# Reading a nanobody interface on PilT

The starting design is a 122-residue nanobody that rests all three of its CDR loops against the twitching motility protein PilT from Leptospira. Every structure and outcome here is a computed prediction, with no measured affinity behind it.

Target sequence: MELKFLLDTNVVIDQLANELPKSGADFIDNLFPAISVVSKIELLGWHKASKEDIERIQTFISLALVLPLEEDVVQETIRLRQAYKIKTPDAIIAATALVHGLTLVSRNVPDFSSISNLNVIDPWKL

Starting nanobody: QVQLQESGGGLVQPGGSLRLSCAASGFDFKIYFESWVRQAPGEGREWVSSIIVKNGATYYDDSVKGRFTIARDNVKNTLYLLMDSLKSDDTAVYYCTTFVRDSSSGKSRTVWGQGTQVTVSS

Co-folded model of the target and the binder:
Amino acid sequence: MELKFLLDTNVVIDQLANELPKSGADFIDNLFPAISVVSKIELLGWHKASKEDIERIQTFISLALVLPLEEDVVQETIRLRQAYKIKTPDAIIAATALVHGLTLVSRNVPDFSSISNLNVIDPWKL
Amino acid sequence: QVQLQESGGGLVQPGGSLRLSCAASGFDFKIYFESWVRQAPGEGREWVSSIIVKNGATYYDDSVKGRFTIARDNVKNTLYLLMDSLKSDDTAVYYCTTFVRDSSSGKSRTVWGQGTQVTVSS
Repeated sequence: MELKFLLDTNVVIDQLANELPKSGADFIDNLFPAISVVSKIELLGWHKASKEDIERIQTFISLALVLPLEEDVVQETIRLRQAYKIKTPDAIIAATALVHGLTLVSRNVPDFSSISNLNVIDPWKL
Repeated sequence: QVQLQESGGGLVQPGGSLRLSCAASGFDFKIYFESWVRQAPGEGREWVSSIIVKNGATYYDDSVKGRFTIARDNVKNTLYLLMDSLKSDDTAVYYCTTFVRDSSSGKSRTVWGQGTQVTVSS
């Protein structure tokens, strides 16, 4: 198991809700999960989450590498925001992948595909 | 730059125990994630165990679960693998790997040690 992938927030949600196709779900089950701290905030900040939802999310996060918003990620986020039309949460996630040399796992390939040096895979198209 | 040095390998009988160590050294670095990986003769590298540095979460391959314990001394930046109930199938070179960032590179990378031999035979 190597650390190669960063999961975006929606991929985590869909995996925990069993919404991914079999091939995508198996791919994610066999990787070591890493997420941005932005994804942790979005997952745990879910206003209408049931107790069961929060427990599943807490269990996932306890088993994931949560990458912090350190100064190099901040600077890369600023660069991406200046260079591309991208919302700040997505820019932080992309910057985290770039700084840590990770491939981004996201269904939203069109929003990320123009970013230089960012590798993106779609778990719905595996 | 970060360097890793494994130690604690050796020859042991089946059912025996060993403790492997991996000391990390360097300047101005942060370790996020560490692993033990092993390679038996004529085989590919096989992941054994991992630990997340920040929260202490641990992971094991099914073949070693219940027999091996990964642990870390965060003050000394030293990774351990406590191996109990050793079997002949555990014979391999054991490598530590570290996912690390330092100020000189600007990017994170995986660093490998040179390995330590574990031999389980009667």

Residues are numbered sequentially along each chain, not by an antibody scheme. The binder's Y32, F33, I52, Y59 and F99 cover a largely hydrophobic target surface that includes L3, F32, L63, L65 and H100. Alongside, binder K30 and R101 pair with the target's acidic E70 and D72, and the binder's framework W47 meets target M1.

Each trial makes one change to the template, meaning the best design so far, and is judged against it.

## The CDR2 flank

Q: Binder Y59 lies against target F32 and L63 and hydrogen-bonds to the L63 backbone. What does Y59L do?

A: It is expected to reduce affinity sharply, and no reliable binding pose emerges. Leucine keeps hydrophobic character but has neither the flat ring nor the hydroxyl. This trial alone cannot tell whether those losses or leucine's own shape are responsible.

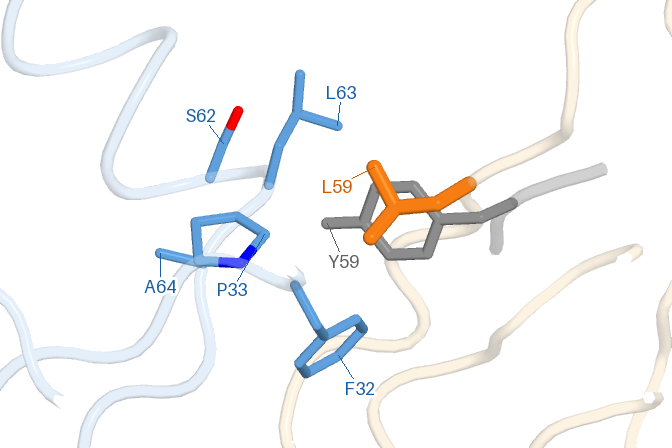
Y59L is shown near target F32, L63 and A64, with the old side chain gray, the new one orange and the target's residues blue. Throughout, dashed lines are the polar contacts of just the one model drawn; the text counts only contacts that most of the models share.

## CDR3 and the surface around target H100

Q: Binder S108 touches and hydrogen-bonds to target H100, while its backbone bonds to that of target V99. How does S108T fare?

A: It is predicted to be harmless but no improvement, so the template stays. The nanobody adopts a different pose, however, with T108 against target L16 and making backbone hydrogen bonds with L16 and R56. A similar outcome therefore does not show that threonine fits the original site.

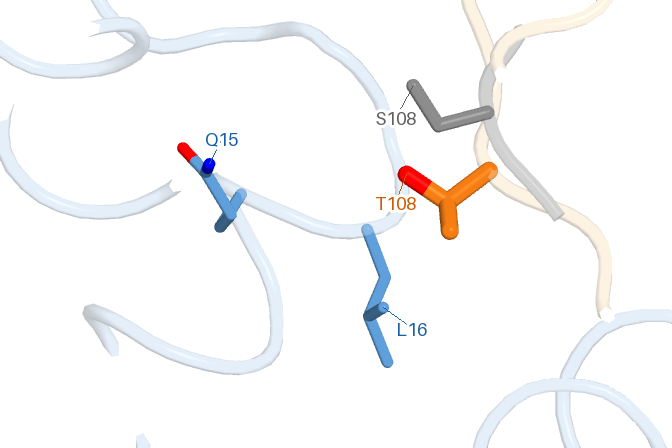
S108T appears beside target Q15 and L16, with the old binder laid onto the new pose.

Q: Binder F99 nestles against target L3 and H100. What follows from F99D?

A: A large loss of affinity is predicted, and the nanobody has no convincing placement. Aspartate probably removes useful ring packing while putting a charge where it is costly to strip away water.

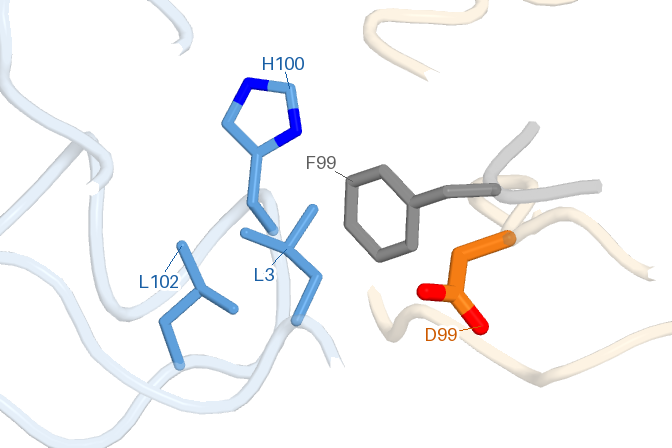
F99D is overlaid on the earlier pose, near target L3, H100 and L102.

Q: Binder K107 only grazes target L98 and V99. What happens with K107Y?

A: The change is predicted to be very harmful, leaving the pose uncertain. Such slight contacts do not explain the result, though an effect on loop shape or charge is possible.

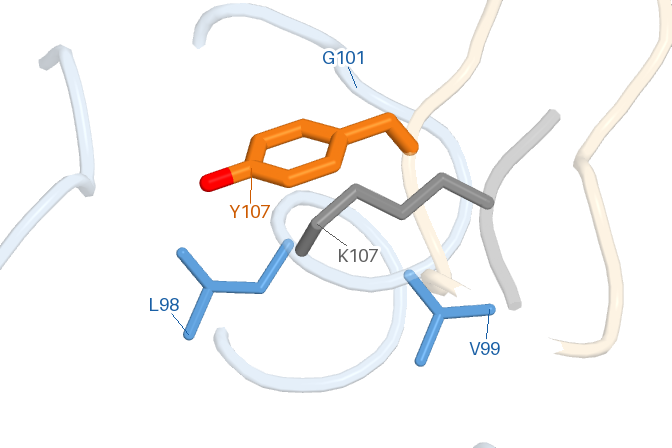
K107Y is overlaid on the earlier pose, near target L98, V99 and G101.

Q: Binder R101 leans on target D72 and forms a salt bridge with it. How does R101I compare?

A: Affinity is expected to fall steeply, and no dependable complex appears. Isoleucine cannot pair with a carboxylate, so the lost salt bridge is a likely cause.

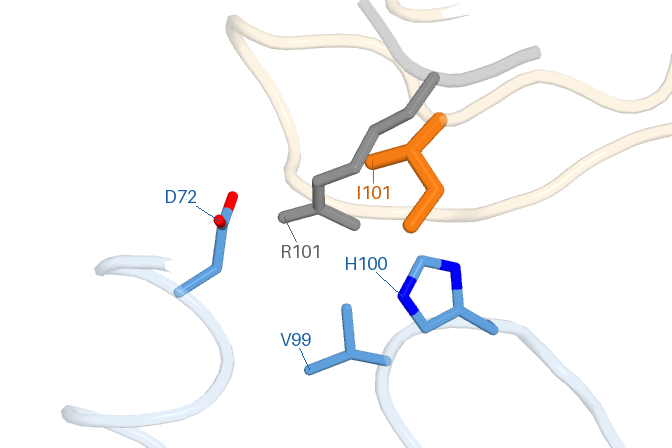
R101I is overlaid on the earlier pose, near target D72, V99 and H100.

Q: Back at binder S108, with its hydrogen bonds to target V99 and H100, what does S108N bring?

A: It is expected to reduce affinity greatly, with no settled pose. Asparagine can also hydrogen-bond, but its larger amide may not fit the geometry that serine satisfies.

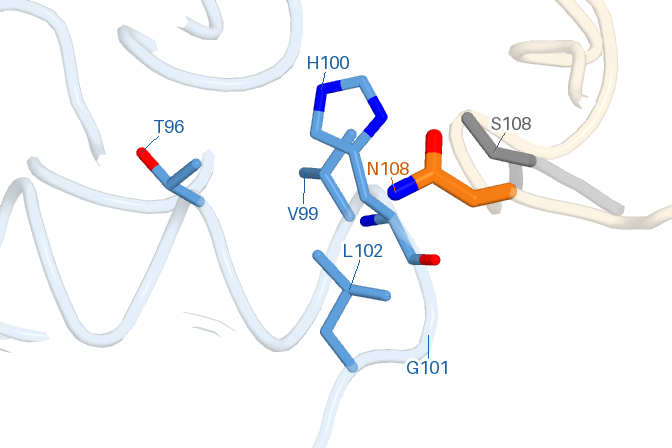
S108N is overlaid on the earlier pose, near target V99, H100 and G101.

Q: R101T puts a small polar residue in place of the binder arginine that pairs with target D72. What is the effect?

A: This too is predicted to be very harmful, and the binding mode is unresolved. Isoleucine and threonine both lack arginine's reach and charge, which suggests that polarity alone is insufficient.

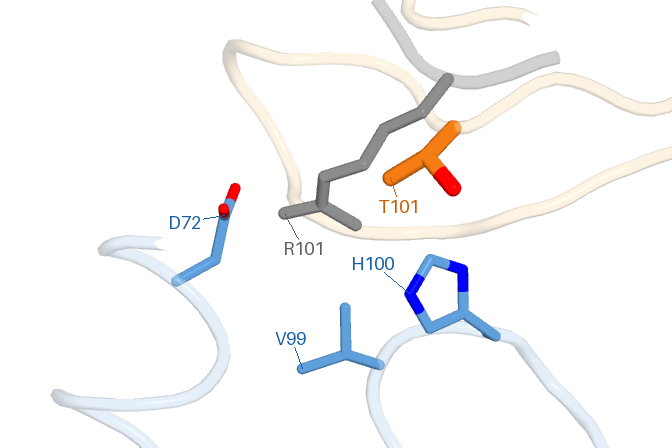
R101T is overlaid on the earlier pose, near target D72, V99 and H100.

## The tyrosines of CDR1 and CDR2

Q: Binder Y32 contacts target L65, L67 and H100 and hydrogen-bonds to E70. Where does Y32Q lead?

A: It leads to much weaker predicted binding and no trustworthy pose. Glutamine offers hydrogen bonds, but probably cannot replace the ring's broad contact surface. The starting design is still the template.

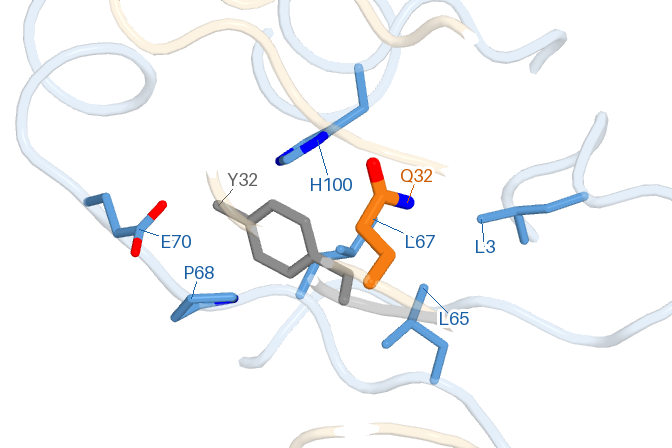
Y32Q is overlaid on the earlier pose, near target L65, L67, E70 and H100.

Q: Binder Y59 still sits against target F32 and L63, bonded to the latter's backbone. What about Y59V?

A: This change is expected to enhance affinity, and it enters the template. V59 only brushes target M1 and F32, but binder Y32 gains packing against target E70, and binder F99 against target L102.

The tyrosine's hydrogen bond is apparently dispensable. Since leucine fares so badly, hydrophobicity alone is no explanation. Perhaps the shorter valine lets the nanobody settle in a way that leucine obstructs.

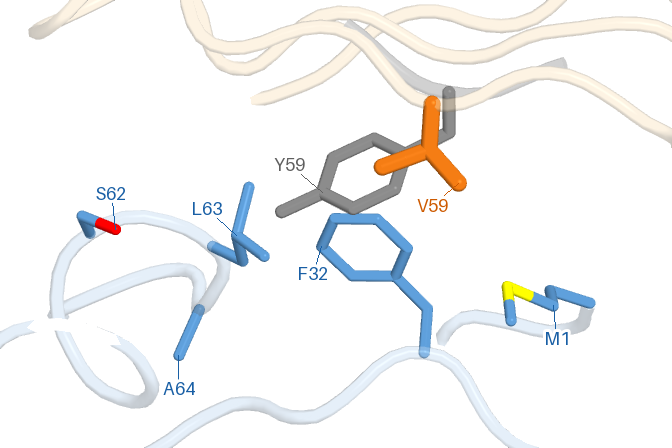
Y59V is shown with target M1, F32 and L63.

## Along CDR1

Q: In the template that now carries V59, binder F33 presses against target L3 and F32. What does F33I do?

A: It is predicted to be very harmful, and the nanobody cannot be placed with confidence. Isoleucine is also hydrophobic, so the site probably depends on the ring's size and flatness.

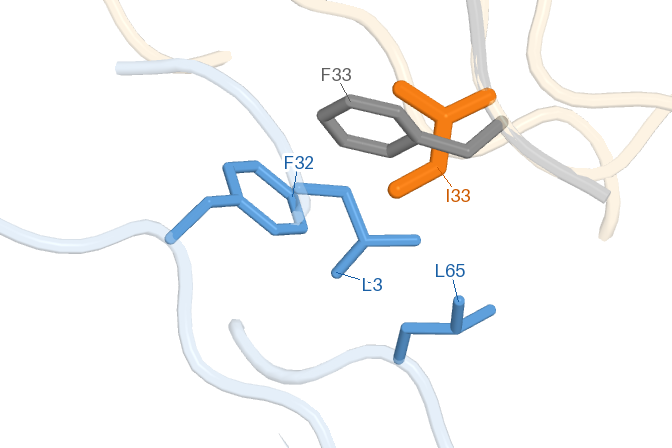
F33I is shown with target L3, F32 and L65.

Q: Binder K30 forms a salt bridge with target E70. How does K30W turn out?

A: Expect a large reduction in modelled affinity, with no credible pose. Tryptophan removes the positive charge and adds rigid bulk, either of which could be costly beside the glutamate.

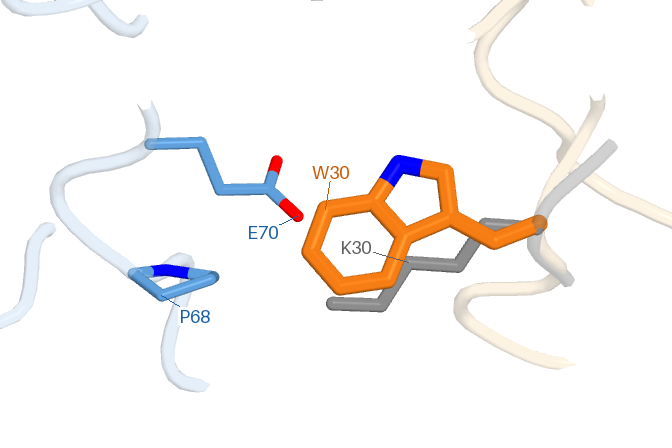
K30W is overlaid on the earlier pose, near target P68 and E70.

Q: Binder Y32 now touches target L65, L67, E70 and H100, keeping its hydrogen bond to E70. What comes of Y32R?

A: Predicted affinity drops heavily, and no clear pose remains. Arginine could in principle pair with the glutamate, but like glutamine it is flexible and polar, and seems a poor substitute for an aromatic ring here.

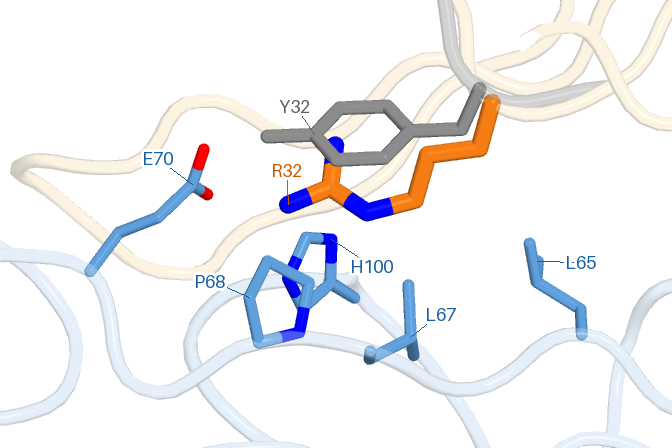
Y32R is overlaid on the earlier pose, near target L65, L67, E70 and H100.

## CDR3 beside target V99 and H100

Q: Binder S108 retains its hydrogen bonds to target V99 and H100. What does S108T do with binder V59 in place?

A: This time it is predicted to be very harmful, with no reliable pose of any kind. Threonine's extra methyl group may crowd the original site, which would fit both trials of this change. The same change can have different outcomes in different templates.

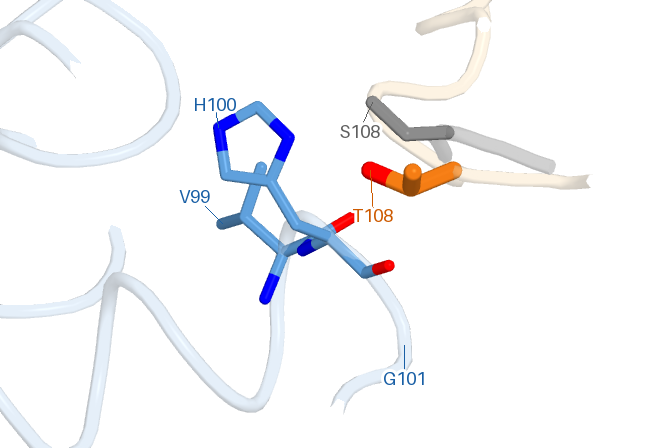
S108T is overlaid on the earlier pose, near target V99, H100 and G101.

Q: Binder F99 now contacts target L3, H100 and L102. How does F99I compare?

A: It is expected to reduce affinity severely, leaving the complex ill-defined. With both aspartate and isoleucine disfavored, the aromatic ring looks more important than hydrophobicity alone.

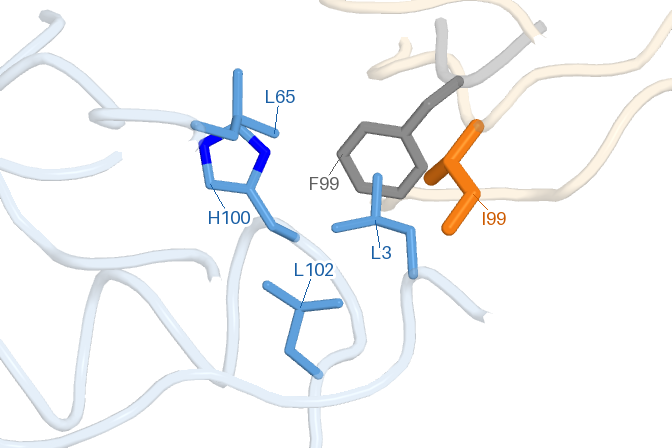
F99I is overlaid on the earlier pose, near target L3, H100 and L102.

Q: F99Y adds a hydroxyl to that same binder ring among target L3, H100 and L102. What results?

A: The change is predicted to be helpful and joins the template. Y99 stays against target H100 and now hydrogen-bonds to it, while giving up the packing with L3 and L102. Keeping the ring while adding a polar partner for the histidine plausibly explains the gain.

Other contacts shift too and may contribute. Binder F33 gains target L65, and binder W47 gains target E2. Binder Y32 picks up target P68 but loses L65 and E70, including the hydrogen bond.

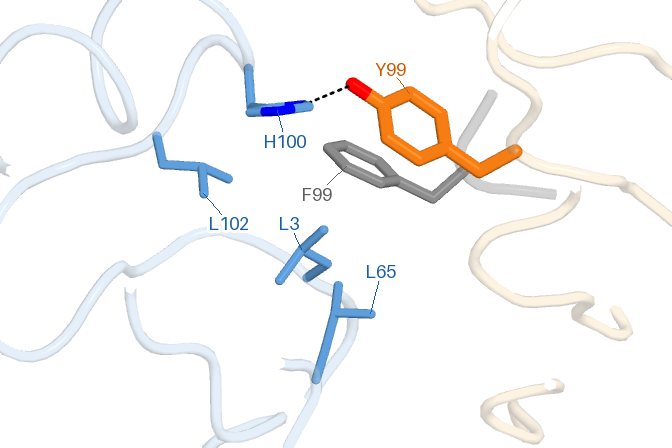
F99Y is shown with target L3, L65, H100 and L102.

## The interface as a whole

The best design carries Y59V and F99Y. It is predicted to bind far better than the starting nanobody, and its interface is modelled with confidence.

Final nanobody: QVQLQESGGGLVQPGGSLRLSCAASGFDFKIYFESWVRQAPGEGREWVSSIIVKNGATVYDDSVKGRFTIARDNVKNTLYLLMDSLKSDDTAVYYCTTYVRDSSSGKSRTVWGQGTQVTVSS

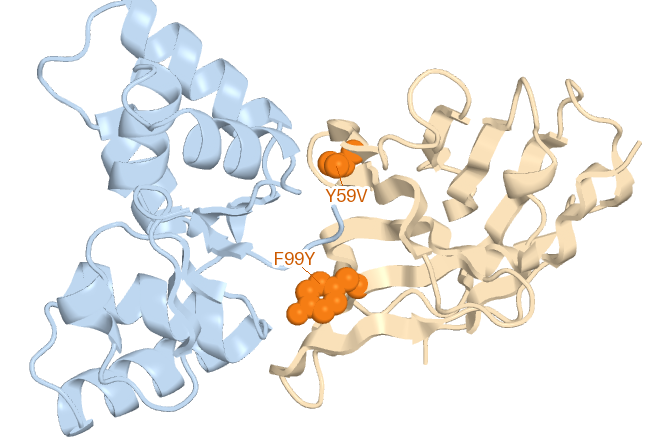
The final complex shows the target in pale blue and the binder in pale orange, with the side chains from Y59V and F99Y as orange spheres.

The predictions favor an aromatic center on the binder: F33 against target L3, F32 and L65, Y32 against target P68 and H100, and Y99 hydrogen-bonded to that histidine. Positive side chains belong beside it, with binder K30 facing target E70 and binder R101 facing target D72.

In CDR2, compact valine is preferred at binder position 59 over tyrosine or leucine. The binder's I52 covers target F32, A64 and L65, and its N55 bonds to the target backbone at S62 and A64, though no trial tests either position.

The predictions argue against trading the central rings for aliphatic, polar or charged side chains, and against removing either salt bridge. They also favor leaving binder K107 and S108 alone, even though neither is among the final design's main contacts.